Student: The target is a DUF3791 domain-containing protein from Bacteroidales, or possibly one domain of it. The site mixes oily helical side chains with polar and charged ones. How can a nanobody cover the first kind without depriving the second of partners?

Target: MNEKKEMMADMVKNLALLLMEKNRKLTMEQALSFVFNSDTYQKVMNEEAAFYYQSPKYVFAFLEEELLTGKVG

Starting nanobody: QVQLVESGGGLVQAGGSLRLSCAASGYTSSINIMGWFRQAPGKEREGVAAMLTVTDMRLYADSVKGRFTISRDKGKNTVYLQMDSLKPEDTATYYCAARTLSAGGRFIFHWGQGTQVTVSS

Predicted complex (target, then binder):
Amino acid sequence: MNEKKEMMADMVKNLALLLMEKNRKLTMEQALSFVFNSDTYQKVMNEEAAFYYQSPKYVFAFLEEELLTGKVG
Amino acid sequence: QVQLVESGGGLVQAGGSLRLSCAASGYTSSINIMGWFRQAPGKEREGVAAMLTVTDMRLYADSVKGRFTISRDKGKNTVYLQMDSLKPEDTATYYCAARTLSAGGRFIFHWGQGTQVTVSS
């Protein structure tokens, strides 16, 4: 239980950092806002999808596709 | 309420160029993402380009990278799609889209009416 929450929190942080790496003008607050309001984030928090087990770069590709298309996968 | 009006579509020869415009009005300060989508007859609507309004970060579909450029006029809430090296397969109805944040913390799409782009061989 606590381990899954830690993995989820780490994934959220890593997605925000990857967004900032791709766009250096983003602040942490702005990057976290895009992550928290994404459907990709919902899959990170969803135990059935279990995105928190995947690498941050793998999950980030879904976030980028969502930003382009509005859809995850 | 957000309203989007596209313009700039038309008929062009392969290899030619067009520039699409999308003027946003209404509660435009709530727009987080502006983008362009297209739909060809018999196909699903697909994302072409998107821009985050906060920092002008730009995203493109692989099929248009290097040929299409999304940009905006900061003062007018107008977004452009410059389309160069056009191919017949770019023929589609092009839609402007804006994403705003709902009270539930999810993005909601607002769509324009579409503008036709036809590329003849």

Tutor: At the start, binder I33, L52, V54 and F107 gather around target F34, while binder T55, R99 and R106 make polar contacts. Numbering is sequential along each chain, with no antibody scheme. All structures and binding effects here are computed, not observed. Each variant is compared with the parent sequence, the best design so far, which changes only when I say so.

Student: Does S102→G, in CDR3, move binding up, down or not at all?

Tutor: Predicted binding is about flat. Neither serine nor glycine keeps steady contact with the target.

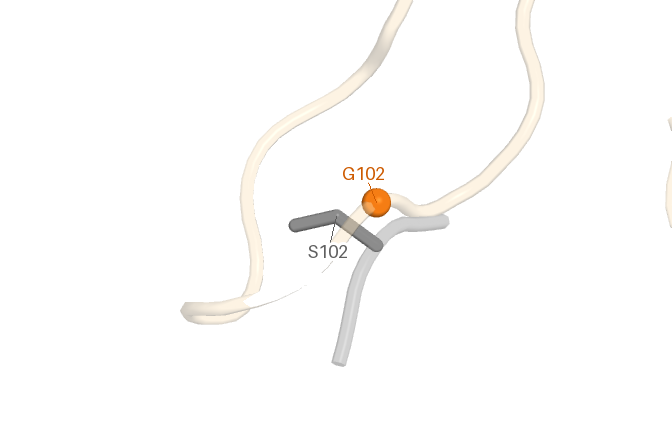
S102→G, with no target residue close enough to draw; close-ups show old side chains gray, new ones orange and target residues blue. Only one of the repeated predictions is pictured each time, with dashes for its possible hydrogen bonds; the text follows the consensus of the predictions, so the two can differ.

Student: Does R99→T/F107→Y, both in CDR3, make the association less stable?

Tutor: Yes, far less in the prediction, with no reliable pose. R99 hydrogen-bonds to the backbone of target E66 and L67, which threonine is probably too short to reach. Tyrosine adds a hydroxyl where F107 rests on target F34 and N37. Either could be responsible.

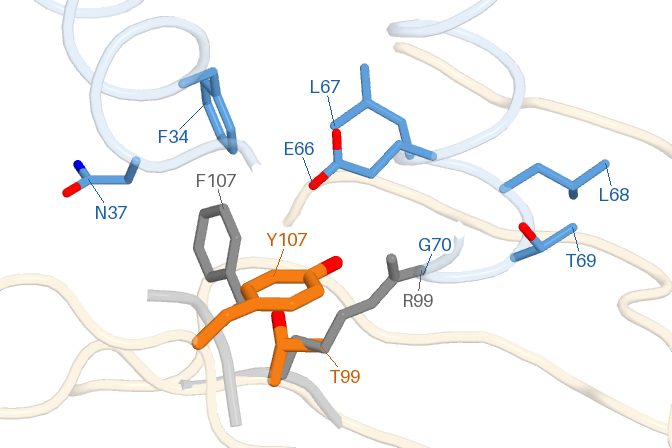
R99→T/F107→Y laid onto the parent's pose, near target F34, N37, E66 and L67.

Student: Does N32→D/R99→Y damage the interface?

Tutor: Yes, predicted binding suffers badly, and the pose is uncertain. N32, in CDR1, only grazes target F34. Losing arginine's backbone hydrogen bonds is again plausible as a cause, but the added negative charge may contribute.

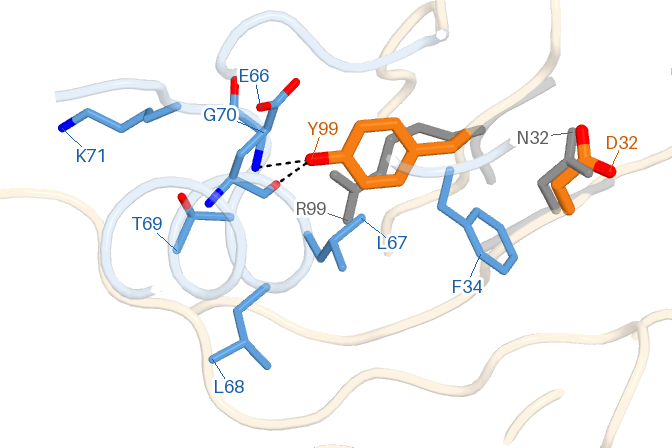
N32→D/R99→Y near target F34, E66 and L67.

Student: Which way does T55→P/F107→Y move binding?

Tutor: Far down, the prediction says, without a dependable pose. T55, in CDR2, hydrogen-bonds to target N23 and lies against N23, K25 and L26. Proline lacks its hydroxyl and constrains the backbone, though the tyrosine could also be at fault.

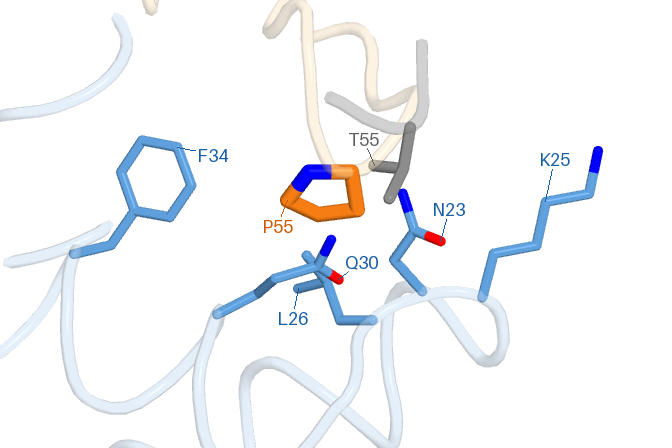
T55→P laid onto the parent's pose, near target N23, K25 and L26.

Student: Is the association less stable with F107→W/F109→E?

Tutor: Yes, much less, as modelled. Tryptophan keeps target F34 but loses N37. F109, in CDR3, lies against target G70, whereas glutamate merely brushes T69 and G70. A new salt bridge between binder D56 and target K25 apparently cannot compensate.

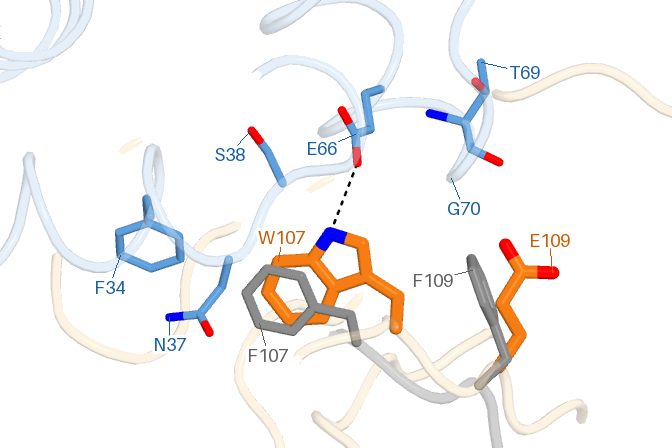
F107→W/F109→E near target F34, N37, T69 and G70.

Student: Does N32→K harm the interface?

Tutor: No, it likely benefits binding, and this variant becomes the parent sequence. Lysine only grazes target F34, just as asparagine does, so the contacts do not explain the predicted gain.

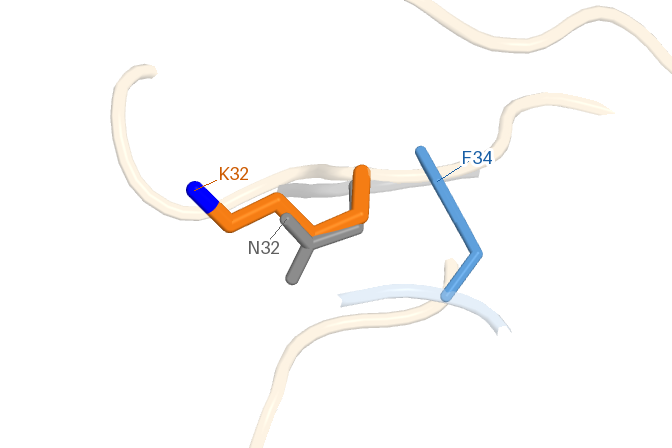
N32→K beside target F34.

Student: Up, down or flat for T55→V/F109→L?

Tutor: Down, by prediction. Valine has threonine's shape and touches target N23, K25 and L26, but cannot make the hydrogen bond to N23. Leucine loses target G70, and binder R106 slips off target Q42. The two substitutions' effects cannot be separated.

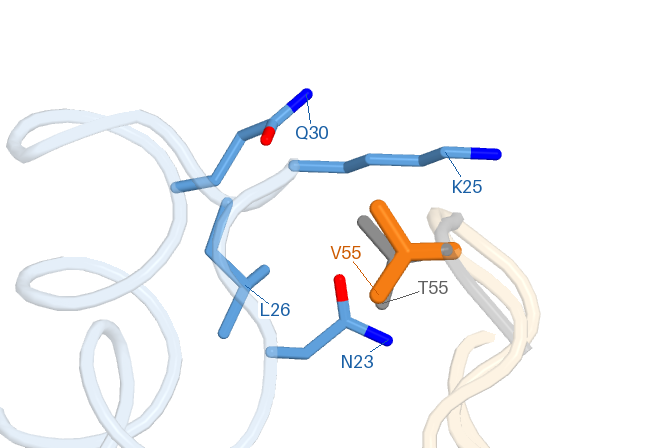
T55→V near target N23, K25 and L26.

Student: Does L52→Y/F109→W destabilize the association?

Tutor: Yes, greatly in the model, leaving no trustworthy pose. L52, in CDR2, sits against target F34, and F109 against G70. Both replacements are larger, so either might crowd the interface.

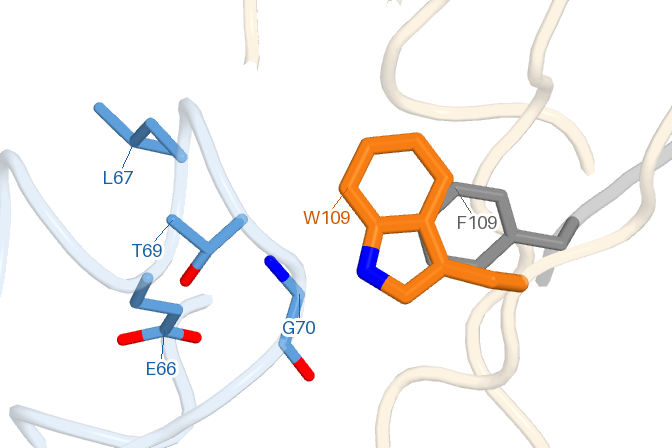
F109→W near target T69 and G70.

Student: Would L52→W alone damage the interface?

Tutor: Yes, predicted binding suffers severely. Tryptophan keeps target F34 and adds L19, L26 and L67, but binder V54 loses target Q30. The big ring may displace the loop: touching more residues need not mean fitting better.

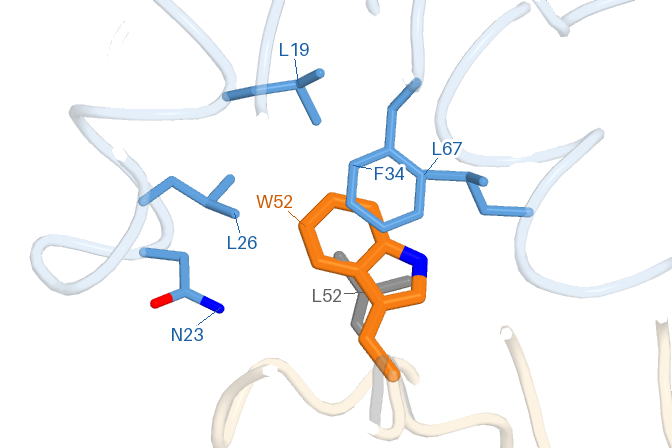
L52→W among target L19, L26, F34 and L67.

Student: Where does D56→Y, in CDR2, take binding?

Tutor: It is expected to stay about flat. Aspartate scarcely reaches target N23 and tyrosine has no lasting contact, so the charge seems dispensable.

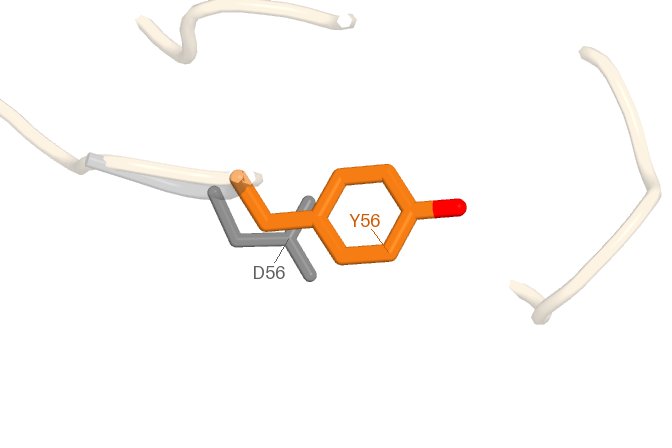
D56→Y, with no target residue close enough to draw.

Student: Does L52→V/R106→Y loosen the association?

Tutor: Yes, sharply in the prediction, and no pose is convincing. Valine has less reach toward target F34. Tyrosine cannot replace the salt bridge from R106, in CDR3, to target D39, and the Q42 contact is also at risk. Either loss could matter.

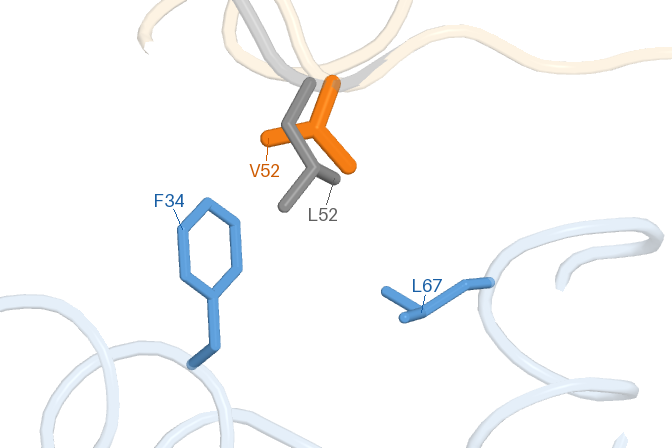
L52→V near target F34 and L67.

Student: Is L52→Q/V54→P damaging?

Tutor: Yes, predicted binding suffers greatly, with the pose unresolved. Glutamine brings a polar amide to target F34, while proline may reshape CDR2 where V54 meets target Q30 and F34.

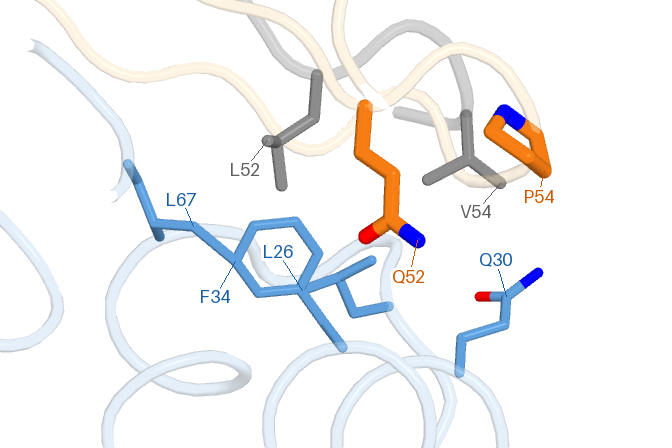
L52→Q/V54→P near target Q30 and F34.

Student: Does binding rise, fall or hold with L52→T/G105→R?

Tutor: Computed binding falls steeply. Threonine still touches target F34, and CDR3 position 105 only skims target N37 before and after. The contacts leave this unexplained, although threonine offers less nonpolar surface and arginine restricts a backbone more than glycine.

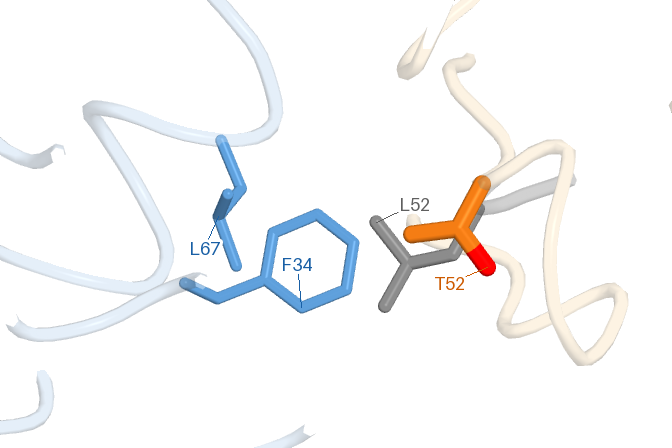
L52→T near target F34 and L67.

Student: Does F109→V make the complex less stable?

Tutor: Yes, far less, as predicted. Valine loses target G70, and binder R106 loses target Q42. Glycine has no side chain, so phenylalanine's flat ring may lie close against the backbone there and help position CDR3.

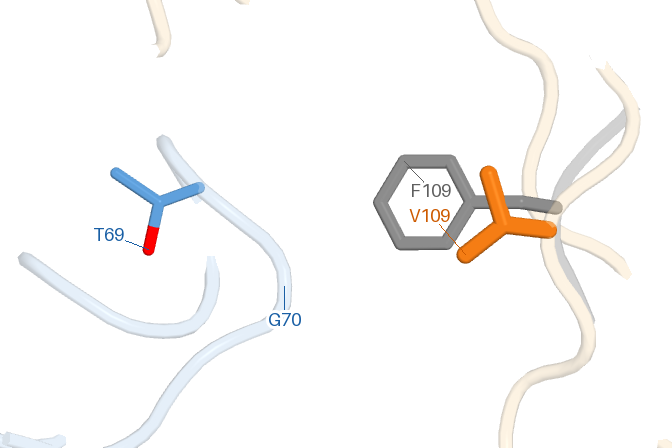
F109→V near target T69 and G70.

Student: Does K32→N/L52→M hurt the interface?

Tutor: Yes, predicted binding suffers heavily, with no credible pose. This undoes the favorable lysine at the fringe of target F34 and swaps branched leucine for flexible methionine against that ring, so methionine's own effect is unclear.

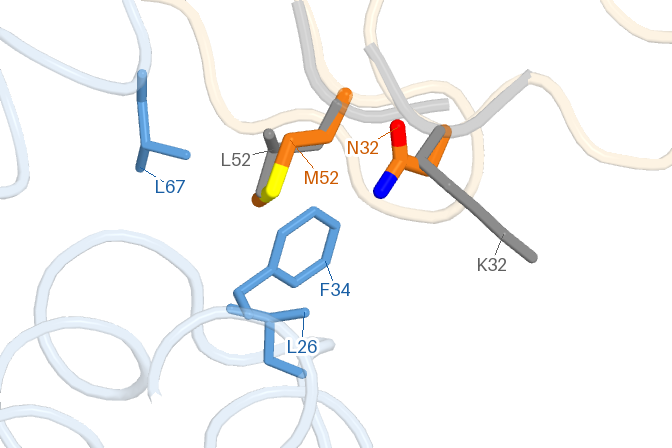
K32→N/L52→M laid onto the parent's pose, near target L26, F34 and L67.

Student: Up, down or flat for L52→Q alone?

Tutor: Far down in the model, again without a reliable pose. Glutamine therefore needs no accompanying proline to do harm. Its amide probably suits the oily surroundings of target F34 poorly.

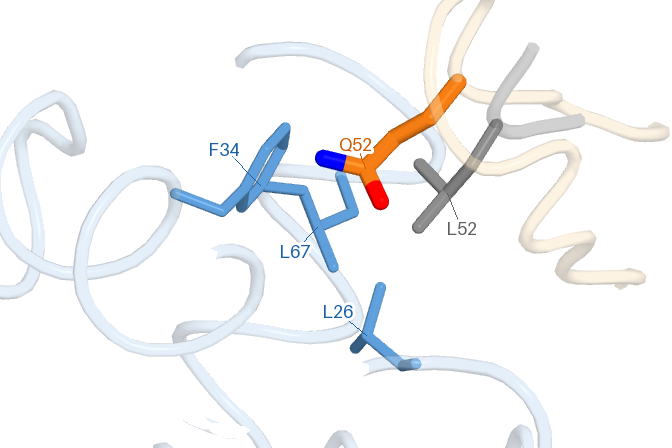
L52→Q near target L26, F34 and L67.

Student: Does R58→P/G104→S weaken the association?

Tutor: No, it is predicted to become more stable, and both substitutions enter the parent sequence. Neither position, in CDR2 and CDR3 respectively, steadily touches the target before or after, but binder T55 regains close packing against target N23. Stiffer loops might explain it, though neither substitution can be credited alone.

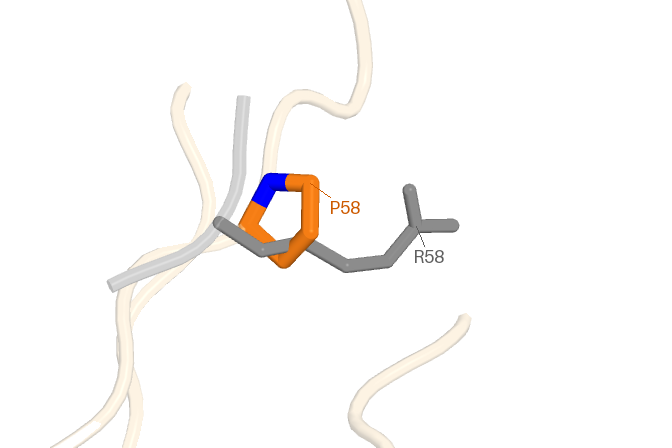
R58→P, with no target residue close enough to draw.

Student: Does T55→D damage the interface?

Tutor: Yes, modelled binding suffers badly. Aspartate stays against target N23 and K25 but loses the N23 hydrogen bond and the L26 contact. Binder L52 gains target L67 and binder V54 gains target L26, to no avail. Like proline and valine, aspartate lacks threonine's hydroxyl, which may be what this spot needs.

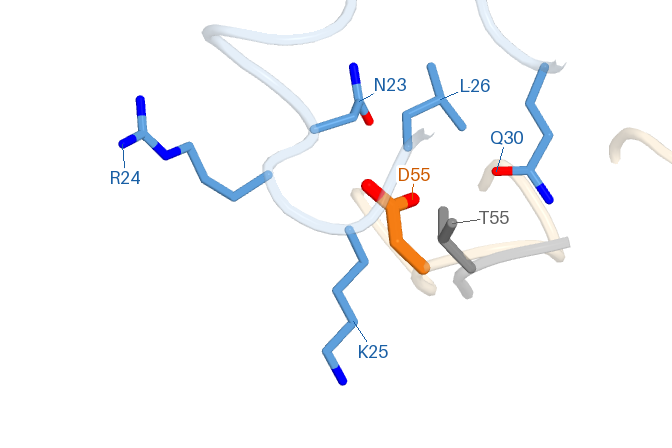
T55→D near target N23, K25 and L26.

Student: Which way does L101→S, in CDR3, move binding?

Tutor: Down, according to the prediction. Leucine rests against target N37, while serine makes no steady contact. Even a polar target residue seems to benefit from a nonpolar neighbor long enough to reach it.

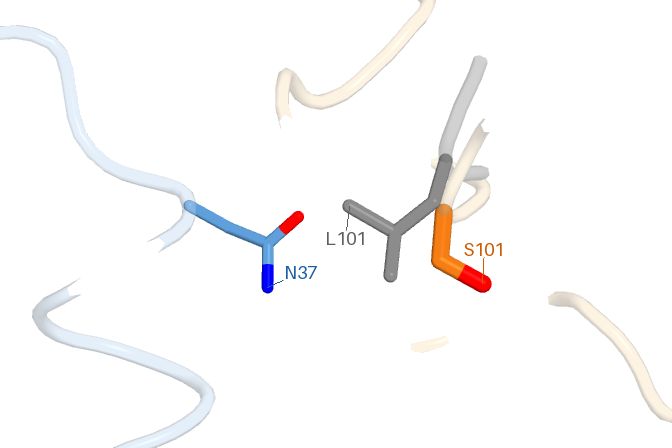
L101→S beside target N37.

Student: Which design is best overall?

Tutor: The one carrying N32→K/R58→P/G104→S. It is predicted to bind far better than the start, with a confidently modelled interface.

Final nanobody: QVQLVESGGGLVQAGGSLRLSCAASGYTSSIKIMGWFRQAPGKEREGVAAMLTVTDMPLYADSVKGRFTISRDKGKNTVYLQMDSLKPEDTATYYCAARTLSASGRFIFHWGQGTQVTVSS

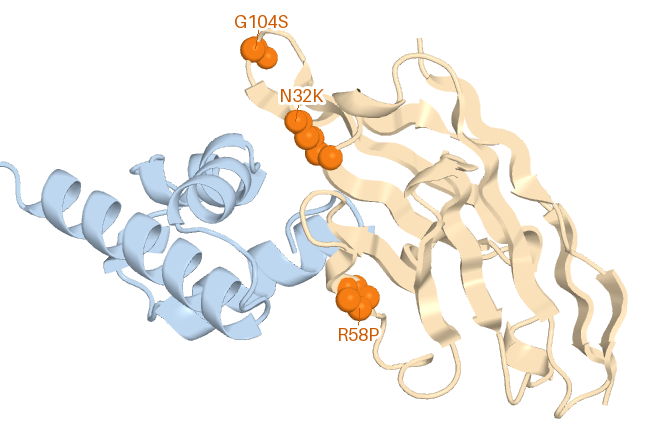
The final complex, target pale blue and binder pale orange, with side chains that differ from the start as orange spheres.

Student: So what does this target want from a binder?

Tutor: The predictions favor a nonpolar cluster around target F34, made of binder I33, L52, V54 and F107, with leucine's size and character at 52. They also favor threonine at 55 for target N23 and L26, leucine at 101 against N37, and phenylalanine at 109 over G70.

Binder R99 supplies hydrogen bonds to the backbone of target E66 and L67, and R106 a salt bridge to D39. These arginines, like V54 and F107, change only in paired substitutions, so the case for keeping each is less direct. Binder F37, A50, M57 and L59 complete the interface but, like I33, are never varied.

The predicted gains come from positions with little or no target contact, so those seem the place to explore. The predictions argue against bulky or polar residues at 52, a negative charge at 55, and shorter side chains at 101 or 109.